A phenylalanine on a β-strand marks the site used here on a DUF6292 family protein from Streptomycetaceae. Other strand residues, both oily and polar, lie nearby, along with a loop rich in glycine. The binder is a helical miniprotein of 80 residues. All structures and effects on binding described here are computed predictions, which may be mistaken.

Target sequence: MERLPHEPYINAVISAITAAGHSVGPDTFTQYATHDGEVTLLEAFLDLGGDPHGATSGPGRAGLVWCQTTGWLRGAYYGRGQLGSLDDVFAGHCVLPTPASVAASVREPGGRPRTAAEDTAPAQGPLPTEITAALDQGDMTEDLAARLAAYWPQPH

Starting binder: DFIDFIIEILEKLIDGADPEGKKELRAKLRFYRRYLRREGDPDEEEFELIVRDFAEEAGIPEEEVEEILEVIRREYRRRR

Modelled complex:
């Protein structure tokens, strides 16, 4: 079984977005990778408006980008790896915005005042092995680790 | 390889941008790099659009953009 430290959180975000009535498209991914041999990032991209034929019924097609150092960013998405300018989704200092907060942001595309976000409460108890491994590598803070752990099944 | 060649050029272009916008540009470049790794080398139309887009956001003068594109075009033609 292969699960990335942030994958349960990102899946919860995707579930919240789809429960709110929006599509998530095929260019969506979750990744844990080292860039330029030096920077290791927990990353995700959510392809919003996800119709591969380009038809949407709401705001124009957008992409949501997340990593542990930038938080959630949003830009127009033109497909084929092409994003417009990225801007912060949320005002304030959330470590890990709740999936409901991210889903709520989908209704208000870029160029509007940023949505306030509710932060994920940190989990109590032992951390999942995948999260502990990333902590030991220095790839996330203890605070982020505890909040990501809230989306994992209870450890045994 | 050709993807690494393009990415290195775009990274240098971003290094010349205002510090305030660099994080966003780097996030955008990481997304493009991943996409290329999955889809393969961009054709000429595609890399020209991307280079112009990154250069505009980074504030790079048009004269410099044309020089950069000519470097990439030369490498593209060499590898064909």
């Amino acid at each position: 079984m292969e699960r990335l430290p942030h994958e349960p959180y990102i899946n919860a975000v995707i579930s919240a977005i789809t429960a709110a009535g929006h599509s998530v498209g095929p260019d969506t991914f979750t990744q844990y990778a080292t860039h330029d041999g030096e920077v290791t990032l927990l990353e995700a991209f959510l392809d919003l408006g996800g119709d591969p034929h380009g038809a949407t019924s709401g705001p124009g097609r957008a992409g949501l980008v997340w990593c542990q150092t930038t938080g959630w960013l949003r830009g127009a998405y033109y497909g084929r790896g092409q994003l417009g300018s990225l801007d912060d989704v949320f005002a304030g200092h959330c470590v890990l915005p709740t999936p409901a907060s991210v889903a709520a942001s989908v209704r208000e595309p870029g160029g509007r005042p940023r949505t306030a976000a509710e932060d994920t409460a940190p989990a109590q108890g032992p951390l999942p092995t995948e999260i502990t491994a990333a902590l030991d590598q220095g790839d996330m803070t203890e605070d982020l680790a505890a909040r990501l752990a809230a989306y994992w099944p209870q450890p045994h | 390889d050709f993807i690494d060649f393009i990415i290195e050029i775009l990274e240098k272009l971003i290094d010349g941008a205002d510090p305030e916008g660099k994080k966003e540009l780097r996030a955008k470049l990481r997304f493009y790099r991943r996409y290329l790794r999955r889809e393969g080398d961009p054709d000429e139309e595609e890399f020209e659009l991307i280079v112009r887009d990154f250069a505009e956001e980074a504030g790079i003068p048009e004269e410099e953009v044309e020089e950069i594109l000519e470097v990439i075009r030369r490498e593209y033609r060499r590898r064909r």

That phenylalanine is the target's F29. In the starting model, the binder's second helix lays F31 and R34 against it, sets R30 beside target E43, and meets the target's loop from R80 to L86 with K28, Y32 and Y35. The third helix reaches the same loop through E46, I50 and E57. Every substitution is in the binder, and each variant is compared with the parent sequence, the best design up to that point. Substitutions are kept only when a variant becomes the new parent.

## Variant 1: positions 28, 31 and 50

K28R/F31Y/I50F ranks lower than the parent sequence. R28 extends along the target's loop and adds a hydrogen bond to the G84 backbone, while F50 touches target Q82 as isoleucine did. Y31 bonds to the target's A44 backbone and reaches V65, but leaves Y77 and G81. Placing a hydroxyl among oily side chains may be costly, although any of the three changes could be responsible.

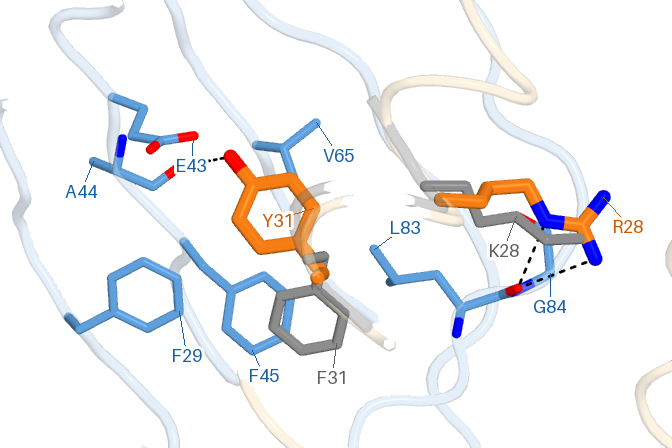
F31Y and K28R near target F29, A44, F45, L83 and G84, with old side chains gray, new ones orange and target residues blue. Only one of the repeated predictions is pictured each time, with dashes for its possible hydrogen bonds; some don't hold up in repeat predictions, and the text doesn't count them.

## Variant 2: position 34

R34K is a predicted loss. Lysine keeps arginine's charge, its packing on target F29 and its hydrogen bond to target Q31, and binder R38 gains a salt bridge with target D27. The contacts do not explain the drop. Possibly arginine's flat guanidinium group suits the aromatic ring better than lysine's amine does.

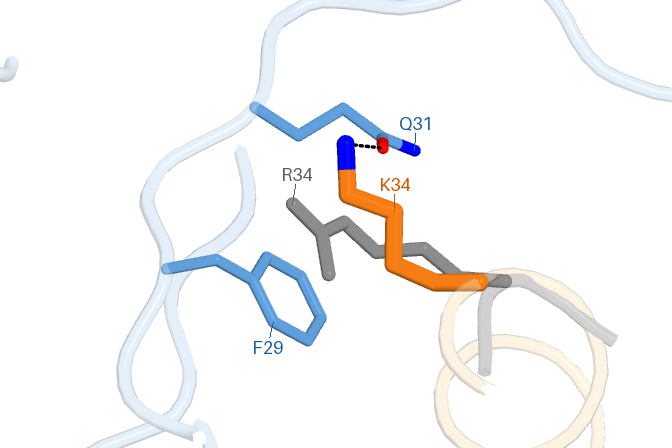
R34K beside target F29 and Q31.

## Variant 3: positions 28, 31 and 57

K28F/F31H/E57S scores far below the parent, and the binder cannot be placed with confidence. The changes remove the lysine that bonds to the target's L83 backbone, put a polar ring against target F29 and F45, and shorten the residue beside target S85. Their effects cannot be separated.

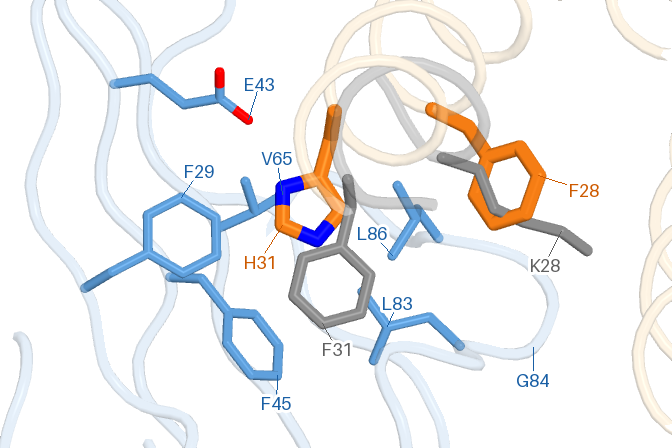
F31H and K28F with target F29, F45, L83 and L86.

## Variant 4: position 57

E57M is predicted to be severely damaging, leaving no reliable model of the complex. In the parent, this third-helix glutamate rests against target S85. Methionine has similar reach but no charge and little capacity for hydrogen bonding, so a carboxylate may suit this polar spot better.

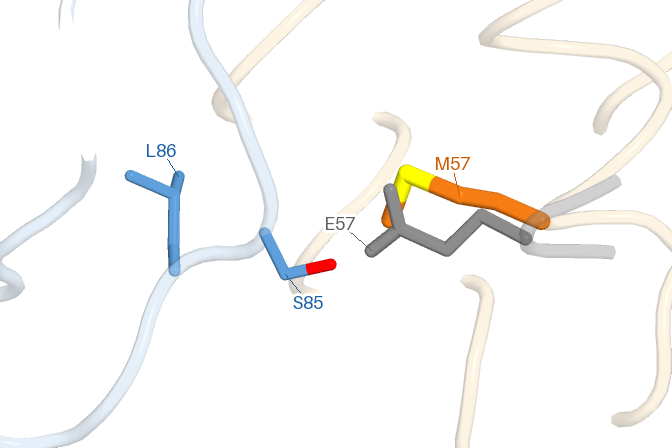
E57M next to target S85 and L86.

## Variant 5: position 35

With Y35Q, the design ranks much lower and its placement becomes uncertain. The parent's tyrosine lies against target R80 and G81. Glycine leaves the backbone open to a flat ring, and a flexible glutamine probably covers that surface less well.

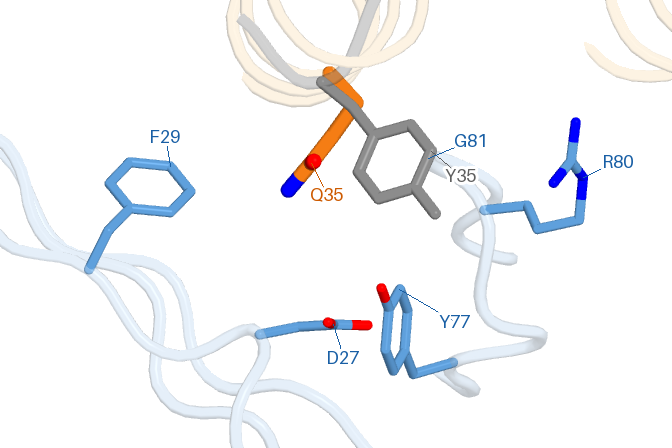
Y35Q near target Y77, R80 and G81.

## Variant 6: positions 23, 30 and 57

K23V/R30T/E57N is far inferior by the score, and no convincing arrangement of the two proteins emerges. Binder K23 has no steady target contact in the parent, but R30 packs on target H35 and L41 and pairs with target E43, a salt bridge that threonine cannot make. E57 is also replaced, so the loss cannot be assigned to R30T alone.

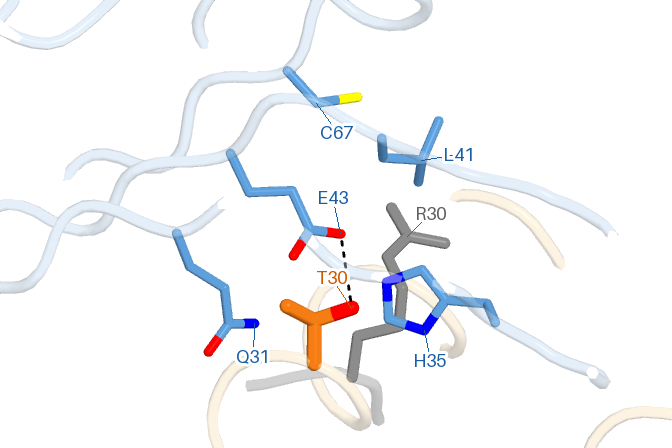
R30T facing target H35, L41 and E43.

## Variant 7: position 30

R30W scores below the parent sequence. Tryptophan preserves the packing on target H35 and L41 and reaches C67, but the salt bridge with target E43 disappears. Elsewhere, binder R33 bonds to target H35 and binder R38 pairs with target D27. These additions apparently do not make up for taking away the positive partner of E43.

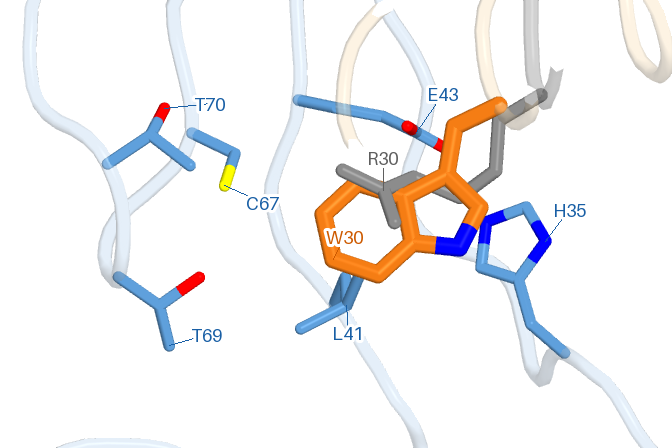
R30W among target H35, L41, E43 and C67.

## Variant 8: position 35

Y35H brings a predicted gain and becomes the parent sequence. Histidine keeps tyrosine's packing on target R80 and G81 and adds a hydrogen bond to the R80 backbone. Set beside the glutamine result, this suggests that polarity alone is insufficient: a compact ring can both cover the loop and offer it a bonding partner.

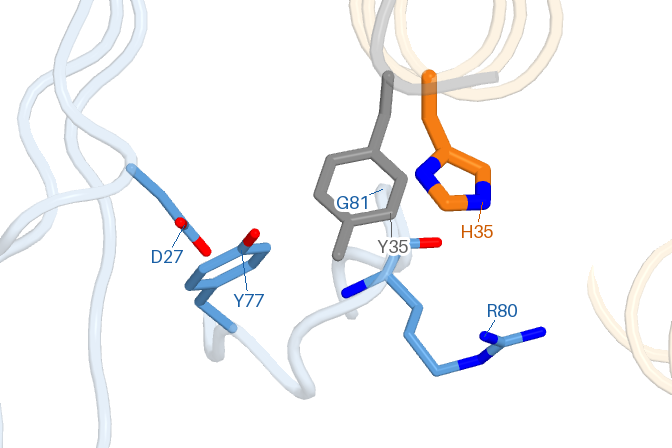
Y35H against target R80 and G81.

## Variant 9: position 49

L49F is predicted to be tolerated, ranking about level with the parent, which stays unchanged. Leucine at this third-helix position has no steady contact with the target, whereas phenylalanine reaches target Y78 and Q82. The larger ring fits, but the added contact yields no clear benefit here.

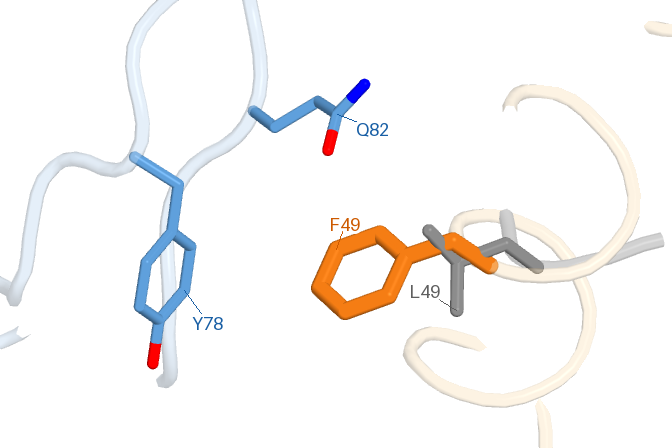
L49F beside target Y78 and Q82.

## Variant 10: position 32

Y32E is inferior by the score. Tyrosine only grazes target R80 and G81, and glutamate is similarly marginal near G81, Q82 and L83. The larger differences lie elsewhere: binder K28 leaves target L86, binder E46 loses its salt bridge with target R80, and binder I50 leaves target Q82. The tyrosine may help hold its neighbors in position against the loop.

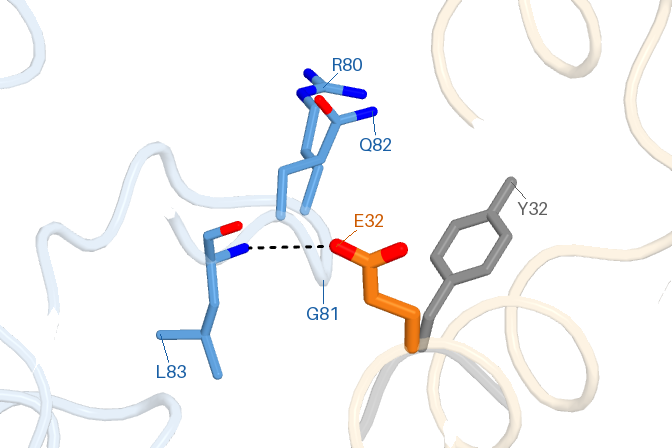
Y32E alongside target R80, G81, Q82 and L83.

## Variant 11: positions 27, 31 and 46

A27R/F31W/E46Y produces a large predicted loss, with no dependable docking position. Arginine replaces a small alanine that skims target L73 and L86, tryptophan enlarges a side chain already surrounded by target residues, and tyrosine removes the charge paired with target R80. Crowding and the missing salt bridge are both plausible causes.

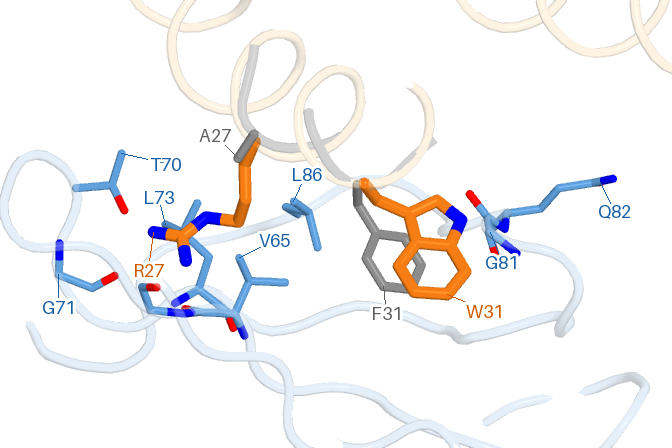
F31W and A27R, with the variant laid onto the earlier design's pose, near target V65, L73, G81 and L86.

## Variant 12: positions 31, 46 and 49

F31Y/E46L/L49I ranks far lower, and the model cannot settle on a binding position. Once again a hydroxyl is added at binder position 31, and once again the partner of target R80 is neutralized. L49 has no steady target contact to lose, which makes the other two changes likelier causes, though neither is isolated.

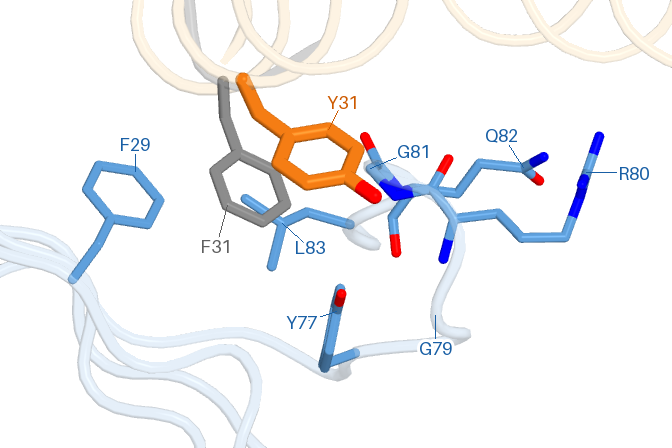
F31Y, with the variant laid onto the earlier design's pose, near target F29, Y77, G81 and L83.

## Variant 13: position 57

E57L scores far below the parent sequence. Leucine still touches target S85, while binder K28 loses its packing on target L83. These modest changes hardly account for so large a drop. Together with E57M, the result suggests that glutamate's charge or polarity matters more than simply touching the serine.

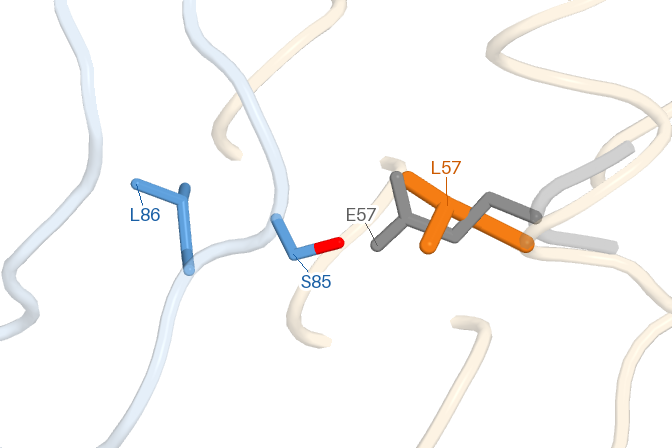
E57L beside target S85 and L86.

## Variant 14: position 30

R30L is predicted to be strongly damaging. Leucine retains the packing on target H35 and L41, and binder R34 gains packing on target Q31, but the salt bridge with target E43 is gone. Both tryptophan and leucine keep the packing and lose the charge, which points to the ion pair as arginine's important contribution.

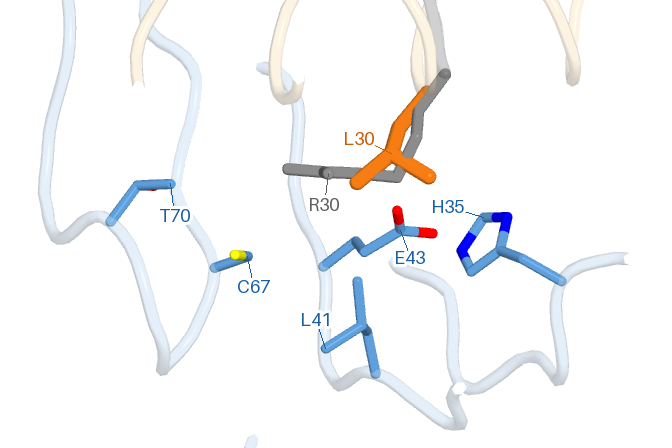
R30L with target H35, L41 and E43.

## Variant 15: position 34

R34L gives a large predicted loss. Leucine packs on target F29, Q31 and H35, but cannot make arginine's hydrogen bond to Q31. Lysine kept that bond and still ranked lower, so the bond is unlikely to be the whole explanation. A flat, polar group may best suit this mixed aromatic and polar surface.

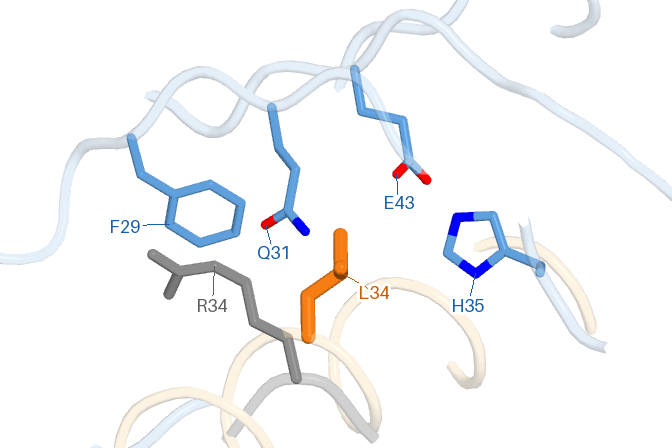
R34L against target F29, Q31 and H35.

## Variant 16: position 31

F31V is superior by the score and joins Y35H in the parent sequence. Valine keeps the contacts with target F29, F45, G81 and L83, and trades Y77 for V65. Binder Y32 now packs on target Q82, and binder E24 is no longer close to the like-charged target D88. The gain comes even though binder H35 loses its backbone hydrogen bond and binder E57 leaves target S85. A smaller hydrophobic residue may let the helix settle more comfortably.

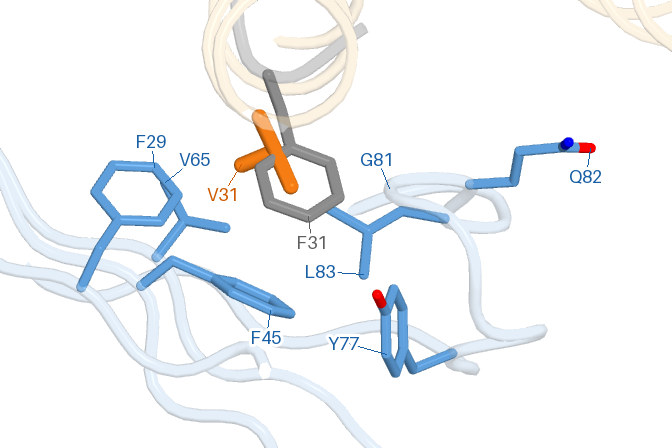
F31V among target F29, F45, V65, G81 and L83.

## Variant 17: position 46

E46P ranks much lower than the parent. The salt bridge with target R80 is lost, and the binder adopts a different pose, in which proline only brushes target G84. Proline lacks the backbone NH used in helical hydrogen bonding, so distortion of the third helix could matter as much as the missing charge.

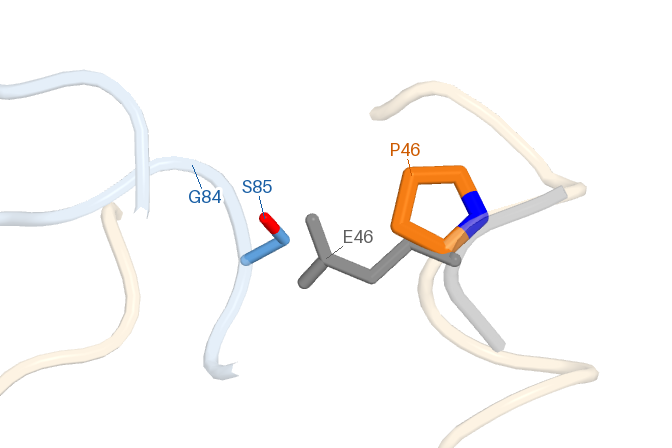
E46P near target G84 and S85, with the old binder laid onto the new pose.

## Variant 18: positions 23, 24 and 31

K23V/E24W/V31F is far inferior by the score. In the current parent, binder K23 packs on target T70 and forms a salt bridge with D88; valine loses the bridge and scarcely reaches T70. W24 leaves target L86 for T70, L73 and D88. F31 returns to its earlier contacts, and binder E57 again touches target S85. Undoing F31V probably contributes, but the shares of the three changes are unknown.

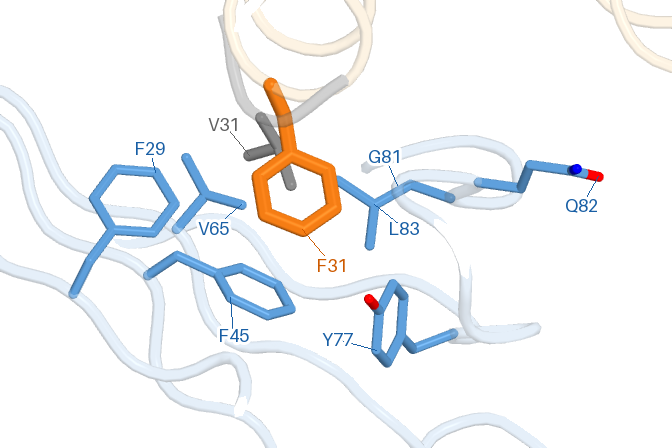
V31F among target F29, F45, V65, Y77 and L83.

## Variant 19: positions 24, 34 and 49

E24L/R34H/L49F scores above the parent, and all three substitutions are carried forward. L24 keeps the contact with target L86 and adds L73, replacing a charge with an oily side chain beside two leucines. H34 stays on target F29 without the hydrogen bond to Q31, consistent with a preference for a flat, polar group. F49 reaches target Y78 and Q82, and binder E57 regains contact with target S85. L49F alone made little difference on an earlier parent, so the other two changes may matter more, but neither is tested separately.

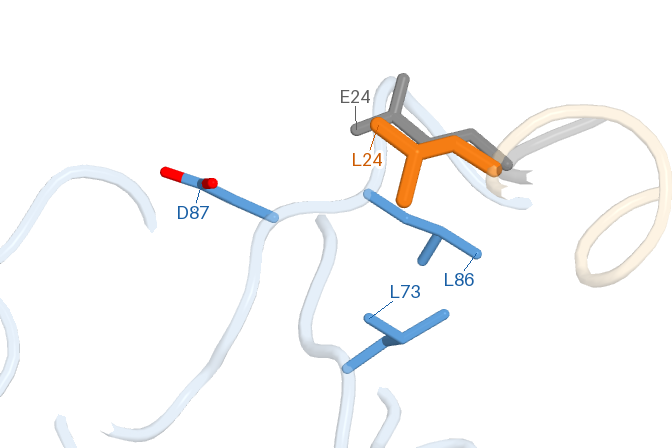
E24L beside target L73 and L86.

## What the target wants

The best design is E24L/F31V/R34H/Y35H/L49F, which ranks far higher than the starting binder and has a confidently predicted interface.

Final binder: DFIDFIIEILEKLIDGADPEGKKLLRAKLRVYRHHLRREGDPDEEEFEFIVRDFAEEAGIPEEEVEEILEVIRREYRRRR

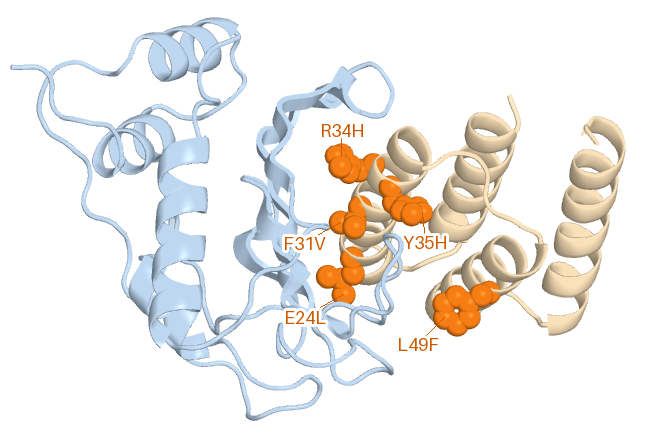
The final complex, with the target pale blue, the binder pale orange and side chains that differ from the start shown as orange spheres.

At the center, the predictions favor a compact hydrophobic residue at binder position 31, against target F29, F45, V65 and L83. At binder position 35 they favor a small polar ring over target R80 and G81; in the final model, that histidine again bonds to the R80 backbone. These two preferences rest on single substitutions. Leucine at 24, beside target L73 and L86, and histidine at 34, on target F29, are supported only in combination, while phenylalanine at 49 appears optional.

Around this center, the predictions favor keeping the binder's charged residues, most clearly R30 opposite target E43 and E57, which ends up hydrogen bonded to target S85. With less direct evidence, they also support E46 opposite target R80, K23 opposite target D88, and K28 along the target's L83 backbone. Binder Y32 is worth keeping beside the loop despite its light contact.

The changes to avoid, by these predictions, are hydrophobic replacements for binder R30 or E57, leucine or lysine at 34, glutamine at 35, glutamate at 32 and proline at 46. Larger or more polar rings at 31 appear only in combinations that rank lower. Extra contact alone is a poor guide on this target: the favored side chains match the size and polarity of the surface they face.